# Designing a minibinder for ribosomal protein bS6

The target is small ribosomal subunit protein bS6 from Chloroflexota.

Target sequence: MVSNYELIFIVHPSVSDEELAGEITKVSDLVAKLGGSTSEVTQWGRKKLAYPIKKSNEGNYVLAKIDLNPTKIGEFDSSLKMSNTVLRHLIVNPNN

Starting binder sequence: SEEDDASDAEGRRVVREMVGSPNGAEIERIFDKLDPDEKRQLARVILRLLRNEDMSEDQRAILVSIFLFVADRMPDFSLEDQ

Co-folded model of the target and the binder:
């Protein structure tokens, strides 16, 4: 059984715009590996951060909708935290 | 309730102050003045704003980064709120 989540992830500014597609694919592949699916990917572009994250004052924002079993959210979250290219992420249940 | 409305209004005022801040040190200063209940209300107000308010992508991005700042400093704040 899967639930619908919104994912926002912020990619390190050193990742070029050309390379960003590969990073999005890596995140989508991770969701698929956990039995879920990714849709409605929107690139917000490079934005200023309210406070520095990993010494960066900006990041490249990507929004996606994901369907994932709630029991896999912790594993997904942990995997994103271990990424060298994702500064931070936010997983939100839109119905809460 | 009227108490929830007043608390929401105070939370929105704090959010506006944080969004208008020139740097992360000022955001941290504002945050550190809040008691634990005010910090929890702040986090709930930010999420409500992100879900329900019409705003530019730039404004949303700033609010997301403020929420992440708050989440990092509230260890009891659960991962399901991410």
């Amino acid at each position: 059984m899967v639930s619908n989540y919104e994912l926002i992830f912020i990619v390190h500014p050193s990742v070029s715009d050309e390379e960003l597609a590969g990073e999005i694919t890596k995140v989508s592949d991770l969701v698929a590996k956990l039995g879920g699916s990714t849709s409605e990917v929107t690139q917000w572009g490079r934005k200023k951060l309210a406070y520095p994250i990993k010494k960066s004052n900006e990041g490249n924002y990507v929004l996606a909708k994901i369907d994932l079993n709630p029991t896999k959210i912790g594993e997904f979250d942990s995997s994103l935290k271990m990424s060298n290219t994702v500064l931070r992420h936010l997983i939100v249940n839109p119905n809460n | 309730s009227e108490e929830d409305d007043a608390s929401d209004a105070e939370g929105r005022r704090v959010v506006r102050e944080m969004v208008g801040s020139p740097n992360g040190a000022e955001i941290e200063r504002i945050f550190d003045k809040l008691d634990p209940d005010e910090k929890r209300q702040l986090a709930r107000v930010i999420l409500r704003l992100l879900r329900n308010e019409d705003m530019s992508e730039d404004q949303r991005a700033i609010l997301v980064s403020i929420f992440l700042f708050v989440a990092d400093r509230m260890p009891d704040f659960s991962l399901e709120d991410q």

All structures and binding outcomes here are computer predictions, with nothing measured in the laboratory.

## Trial 1: D58E + D81N

How does the starting binder respond to these two conservative swaps?

Result: The modelled interface deteriorates, and neither is kept. In the binder's fourth helix, Glu58 forms the same salt bridge to target Lys47 as Asp58, while loop position 81 has no stable contact either way. The contacts leave the loss largely unexplained.

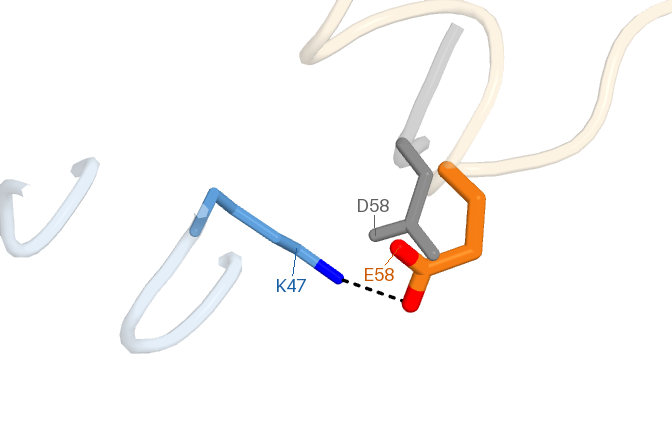
D58E beside target Lys47, with the old side chain gray, the new one orange and target residues blue. These views use one predicted model apiece and draw its polar contacts as dashes; the text follows the consensus of the predictions, so the two can differ.

## Trial 2: I27L + R51K

What follows from these swaps in the second and third helices?

Result: Predicted affinity increases, and both are carried forward. Leu27 rests against target Ala50, as isoleucine did. Lys51 preserves arginine's hydrogen bonds to the backbone of target Asn93 and Asn96 and adds contact with Val92. Its slimmer tip may fit better, though the swaps are not tested separately.

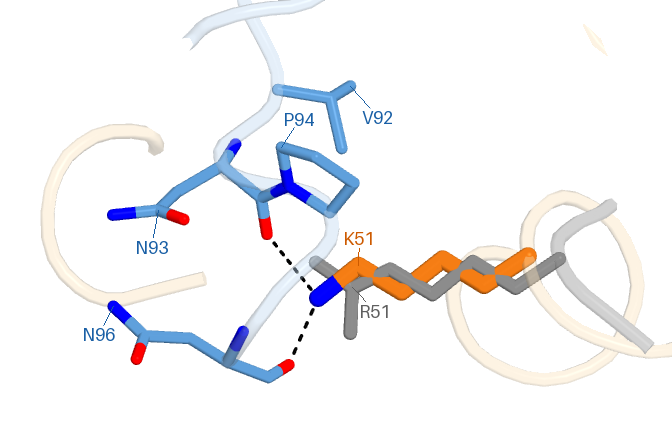
R51K with target Val92, Asn93, Pro94 and Asn96.

## Trial 3: K51T + Q82N

What happens with shorter side chains at both positions?

Result: The pair is expected to reduce affinity sharply and is dropped. Thr51 only grazes target Val92 and Pro94, apparently too short to make lysine's hydrogen bonds. At the binder's tail, Asn82 also loses a faint contact with target Asn93 and Asn96.

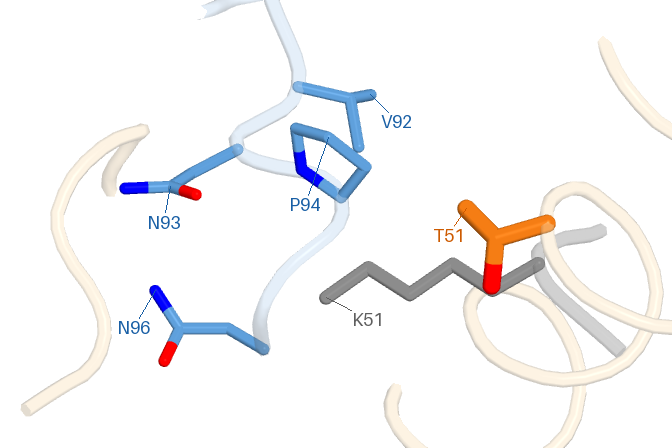
K51T with target Val92, Asn93, Pro94 and Asn96.

## Trial 4: N23V + D58W

How do two hydrophobic replacements compare with the best design so far?

Result: The calculation strongly disfavors them, and they are discarded. No reliable binding arrangement emerges. Loop residue Asn23 only brushed target Ala50, whereas Asp58 paired with target Lys47, so exchanging that charge for a bulky ring is the likelier cause.

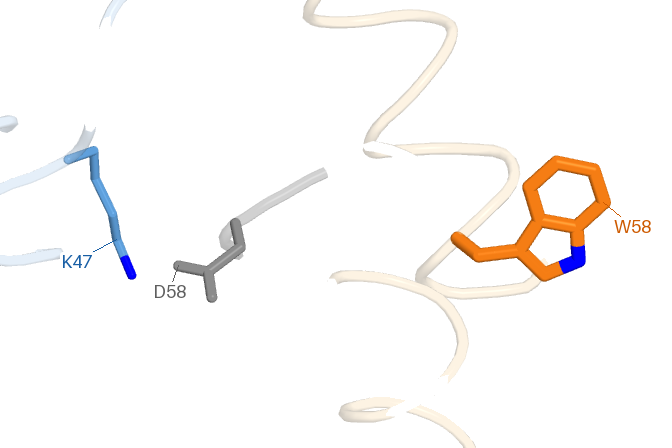
D58W near target Lys47, with the variant superimposed on the earlier design's pose.

## Trial 5: E57W + F69I + R73Y

What do these three swaps along the fourth helix do?

Result: Predicted affinity decreases steeply, so none is retained. Previously, Glu57 lay against target Trp44, Phe69 against target Tyr51, and Arg73 just reached that tyrosine. Losing Phe69's ring or adding bulk at 57 could matter, but the model cannot place this variant with confidence.

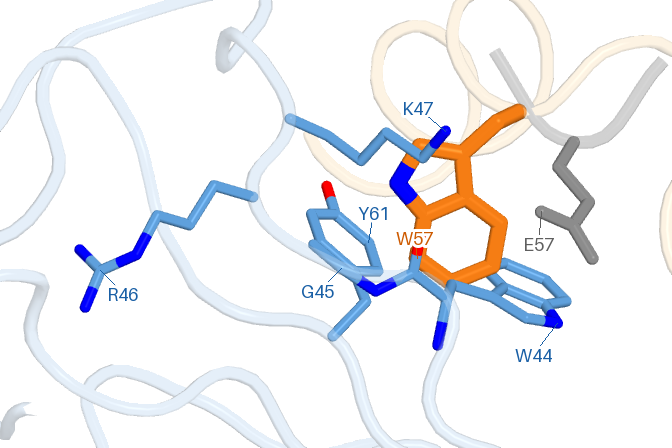
E57W near target Trp44, Gly45, Arg46, Lys47 and Tyr61, with the variant overlaid on the earlier design's pose.

## Trial 6: R60Y + F67I + D72E

How does the same helix take this trio?

Result: The swaps are predicted to be harmless, but are not adopted. Tyr60 keeps arginine's contact with target Trp44 and also reaches Ile8. Ile67 takes over from phenylalanine against target Leu90. Glu72 preserves aspartate's hydrogen bond to target Tyr51 and salt bridge with Arg88. Each seems able to do its predecessor's job.

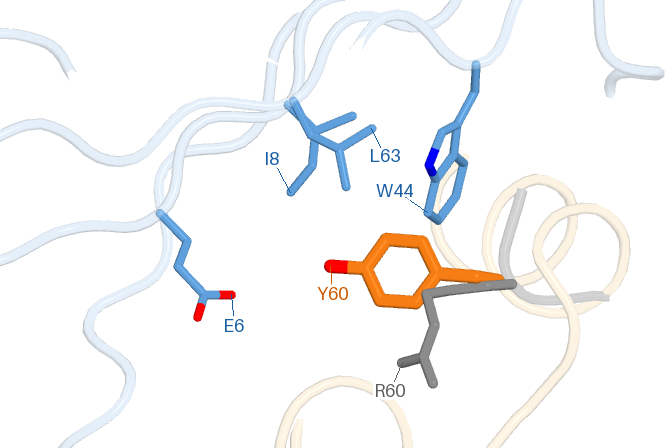
R60Y with target Glu6, Ile8, Trp44 and Leu63.

## Trial 7: K51R + L68F + Q82H

What comes of restoring arginine at 51 alongside two new rings?

Result: The modelled interface deteriorates badly, and all three are dropped. Arg51 keeps the backbone hydrogen bonds, and His82 sits at the fringe. Where Leu68 met target Arg88, Phe68 also presses against Ile10, Tyr51, His89 and Leu90. Those extra contacts may reflect crowding, although undoing R51K could contribute.

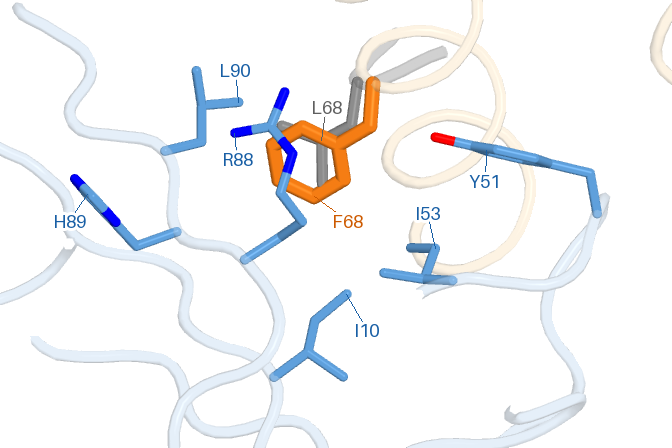
L68F among target Ile10, Tyr51, Ile53, Arg88, His89 and Leu90.

## Trial 8: E57Q + E80I

What is the effect of removing two negative charges?

Result: Predicted affinity is essentially unchanged, and the best design so far stands. Gln57 stays against target Trp44 and adds a hydrogen bond to Lys47. In the tail, Ile80 replaces a glutamate close to the like-charged target Asp77 and touches both Asp77 and Ile73. These apparent gains bring no clear benefit.

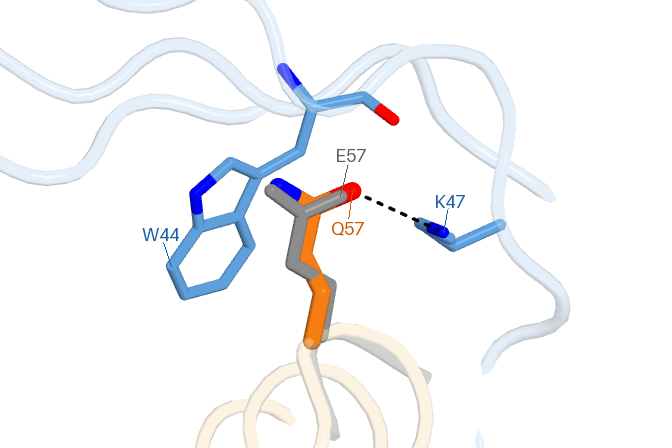
E57Q with target Trp44 and Lys47.

## Trial 9: R60V + S65L

How do aliphatic side chains fare at these fourth-helix positions?

Result: They are predicted to be very harmful and are discarded. The model finds no dependable placement. Arg60 had lain along target Trp44, while Ser65 nestled against target Leu49 and hydrogen-bonded to the backbone of Ala50. Leucine lacks that hydroxyl and may be too large, though valine's share is unresolved.

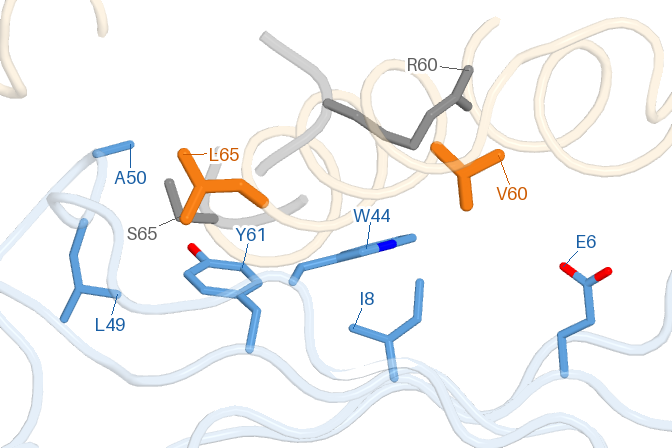
S65L and R60V with target Glu6, Ile8, Trp44, Leu49, Ala50 and Tyr61.

## Trial 10: L27F + L68M

What happens when two interface leucines are replaced?

Result: Predicted affinity decreases greatly, and both leucines stay. Phe27 still meets target Ala50. Met68 extends beyond target Arg88 to Ile10 and His89, while the binder's Ser65 loses contact with target Leu49. As with Phe68, a longer side chain may displace the helix, but Phe27 could also be responsible.

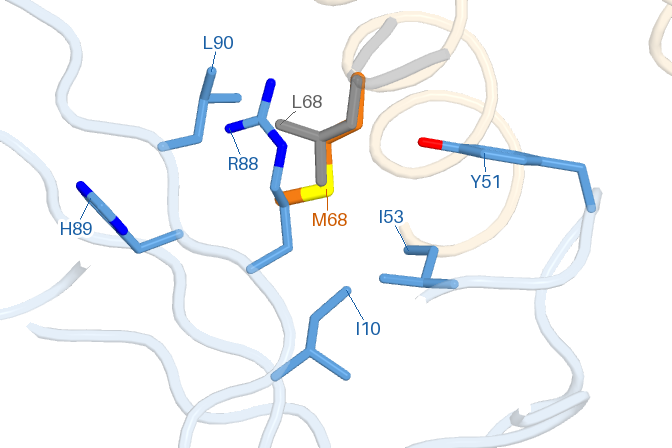
L68M among target Ile10, Tyr51, Ile53, Arg88, His89 and Leu90.

## Trial 11: K51T + R60V + Q82Y

How do two earlier swaps behave alongside a terminal tyrosine?

Result: The calculation disfavors the set, which is not kept. Thr51 again lacks lysine's hydrogen bonds, Tyr82 only skims target Asn96, and the binder's Asp72 loses its bond to target Tyr51. Val60 still touches target Trp44, which points toward Leu65 as the greater problem in trial 9.

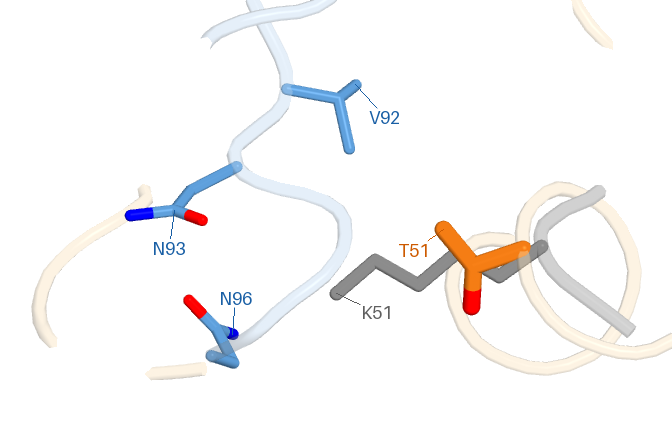
K51T with target Val92, Asn93 and Asn96.

## Trial 12: E57I + L79P

What do an isoleucine in the fourth helix and a proline in the tail bring?

Result: The pair is expected to enhance affinity and joins the best design so far. Ile57 replaces glutamate against target Trp44, plausibly a better match for that nonpolar ring. Pro79 keeps leucine's contact with target Leu90 and may stiffen the tail. The binder's Glu80 now reaches target Ile73, and its Lys51 reaches Pro94. Either swap could account for the gain.

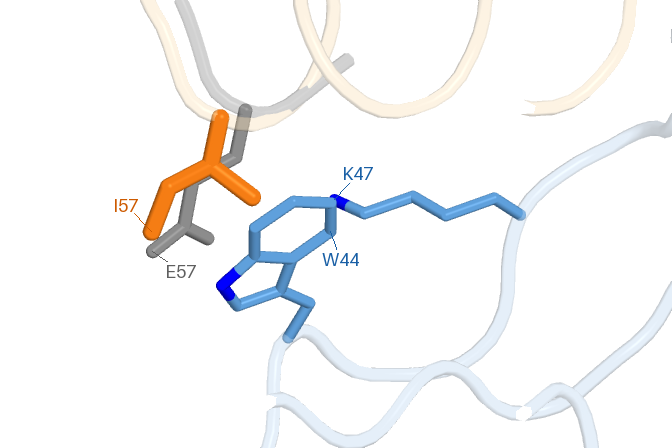
E57I with target Trp44 and Lys47.

## Trial 13: L47M + I57Y + L68F

What follows when three aliphatic residues are exchanged together?

Result: The modelled interface deteriorates severely, and none is carried forward. Met47 spreads onto target Leu90 and Val92, Tyr57 adds target Thr42 to Trp44, and Phe68 touches the same cluster as before. Meanwhile, the binder's Val64 and Pro79 lose target Leu90, and its Lys51 loses Pro94. Added bulk seems to disturb neighboring contacts.

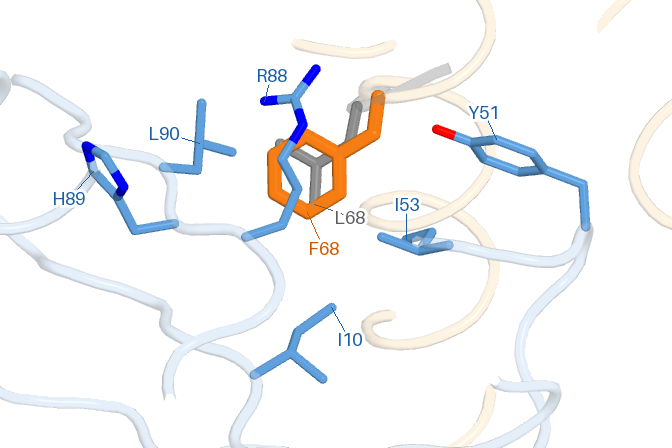
L68F among target Ile10, Tyr51, Ile53, Arg88, His89 and Leu90.

## Trial 14: R44L + I62N + A71L

Do swaps at positions with little target contact matter?

Result: They are predicted to be helpful, and all three are kept. Leu44, like arginine, has no lasting target contact, and Asn62 just reaches target Ala50. Leu71 lightly touches target Leu90 as well as the Arg88 that alanine grazed. The binder's Leu47 now settles against target Val92. An indirect effect on helix packing is possible, but the contacts explain little.

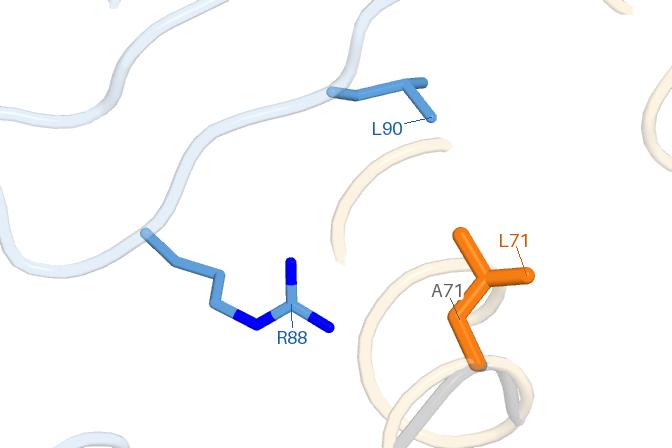
A71L with target Arg88 and Leu90.

## Trial 15: D4S + E80A

What happens when acids near either end of the binder become small residues?

Result: Predicted affinity holds steady, and the swaps are left out. Position 4, in the first helix, makes no stable target contact. Ala80 trades target Ile73 for Tyr5 but retains glutamate's backbone-to-backbone hydrogen bond with Ile91, which needs no particular side chain.

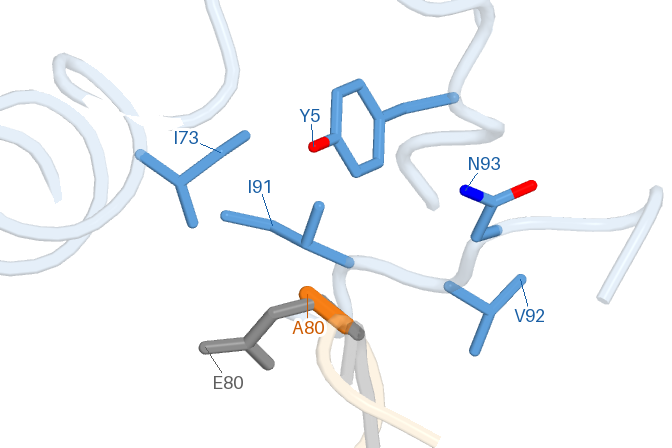
E80A with target Tyr5, Ile73, Ile91, Val92 and Asn93.

## Trial 16: E80I + D81A

How does the tail respond to losing two adjacent acids?

Result: The calculation is about neutral, so the best design so far remains. Ile80 touches target Ile91 but gives up the backbone hydrogen bond and the contact with Ile73. Ala81 loses a marginal contact with target Asn96. These tail interactions appear dispensable here.

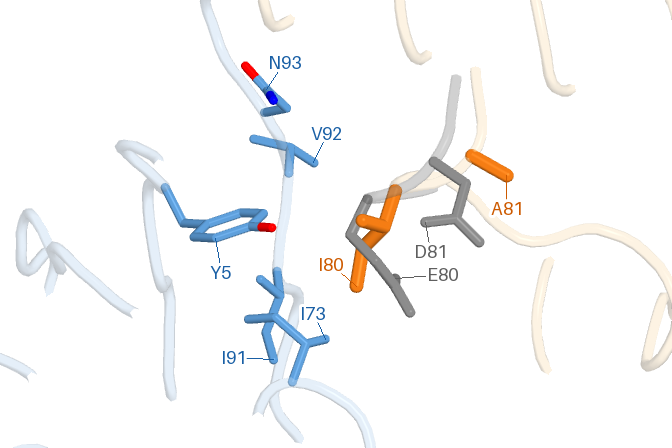
E80I and D81A with target Tyr5, Ile73, Ile91, Val92 and Asn93.

## Trial 17: N23D + R60K

What do these swaps between similarly shaped residues change?

Result: The modelled interface is about as good as before, and neither is adopted. Asp23 brushes target Ala50 as asparagine did. Lys60 lies against target Trp44 like arginine, consistent with this position needing surface contact more than a specific tip.

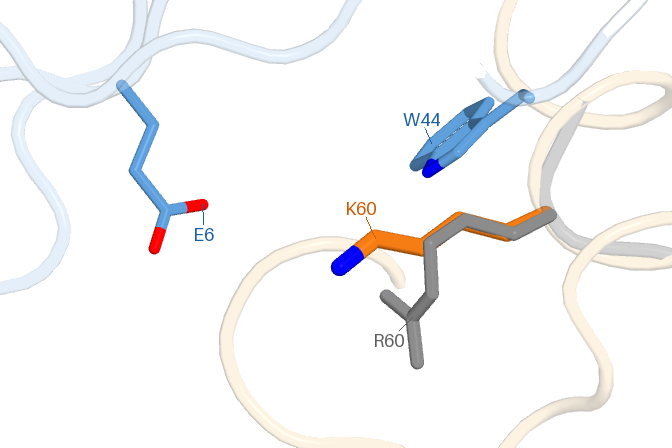
R60K with target Glu6 and Trp44.

## Trial 18: N23F + D81P

How do a phenylalanine and a proline fare in the binder's loops?

Result: The pair is expected to reduce affinity and is dropped. Phe23 still only skims target Ala50, and Pro81 loses its light touch on Asn96. The binder's Lys51, Pro79 and Glu80 lose target Pro94, Leu90 and Ile73, respectively. A second proline may bend the tail away, although Phe23 cannot be excluded.

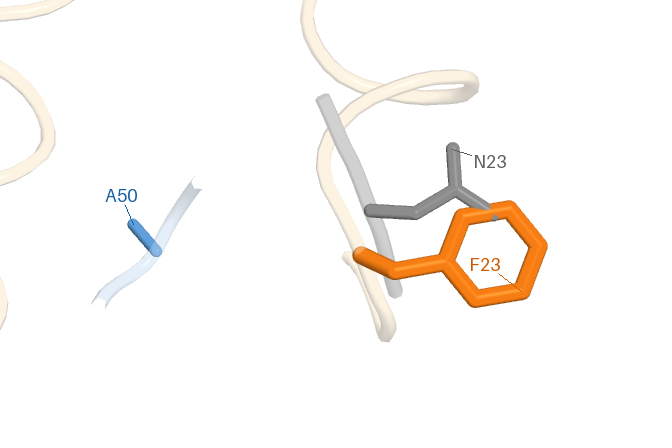
N23F beside target Ala50.

## Trial 19: R60K + E80A + Q82N

What happens when these previously tried swaps are combined?

Result: Predicted affinity shows no clear change, and they are not kept. Lys60 holds onto target Trp44, and Ala80 keeps the backbone bond to target Ile91. Asn82 loses glutamine's backbone hydrogen bond with target Asn96 at little apparent cost, suggesting that Thr51 drove the loss in trial 3.

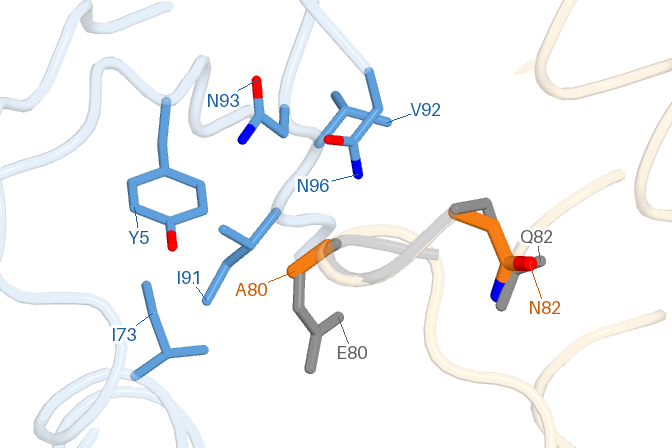
E80A and Q82N with target Tyr5, Ile73, Ile91, Val92, Asn93 and Asn96.

## The final design

The best design overall comes from trial 14 and carries I27L + R44L + R51K + E57I + I62N + A71L + L79P. Its interface is confidently modelled, and its predicted affinity is far above that of the starting binder.

Final binder sequence: SEEDDASDAEGRRVVREMVGSPNGAELERIFDKLDPDEKRQLALVILRLLKNEDMSIDQRANLVSIFLFVLDRMPDFSPEDQ

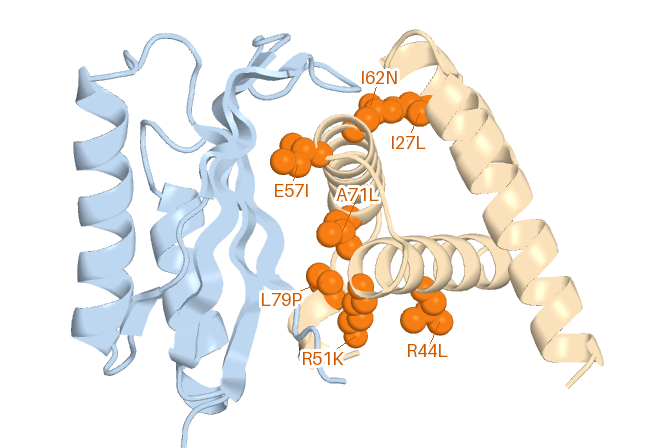
The whole final complex, with the target pale blue, the binder pale orange and side chains that differ from the start shown as orange spheres.

## What this target wants from a binder

The predictions favor a closely fitting fourth helix as the core of the interface. At one end, they favor nonpolar Ile57 against target Trp44 and acidic Asp58 paired with target Lys47. Position 60 also covers Trp44 and accepts arginine, lysine or tyrosine. In the middle, compact Ala61 and Val64 meet target Tyr61, while Ser65 supplies a small hydrogen-bonding group to target Ala50, beside the binder's Leu27. Farther along, phenylalanine or isoleucine at 67 covers target Leu90, Leu68 and Phe69 meet target Tyr51, and an acid at 72 links target Tyr51 and Arg88.

Outside that helix, the predictions favor a long hydrogen-bond donor at 51, preferably lysine, to reach the backbone of target Asn93 and Asn96. Leu47 and Pro79 add nonpolar contact with target Val92 and Leu90, while position 80 is forgiving.

The calculation disfavors designs with threonine at 51, large aromatics at 57, glutamate or tryptophan at 58, leucine at 65, phenylalanine or methionine at 68, or proline at 81. All were tried alongside other swaps, so individual blame is an inference. Overall, the predictions favor side chains sized to their sites over those that simply touch more of the target.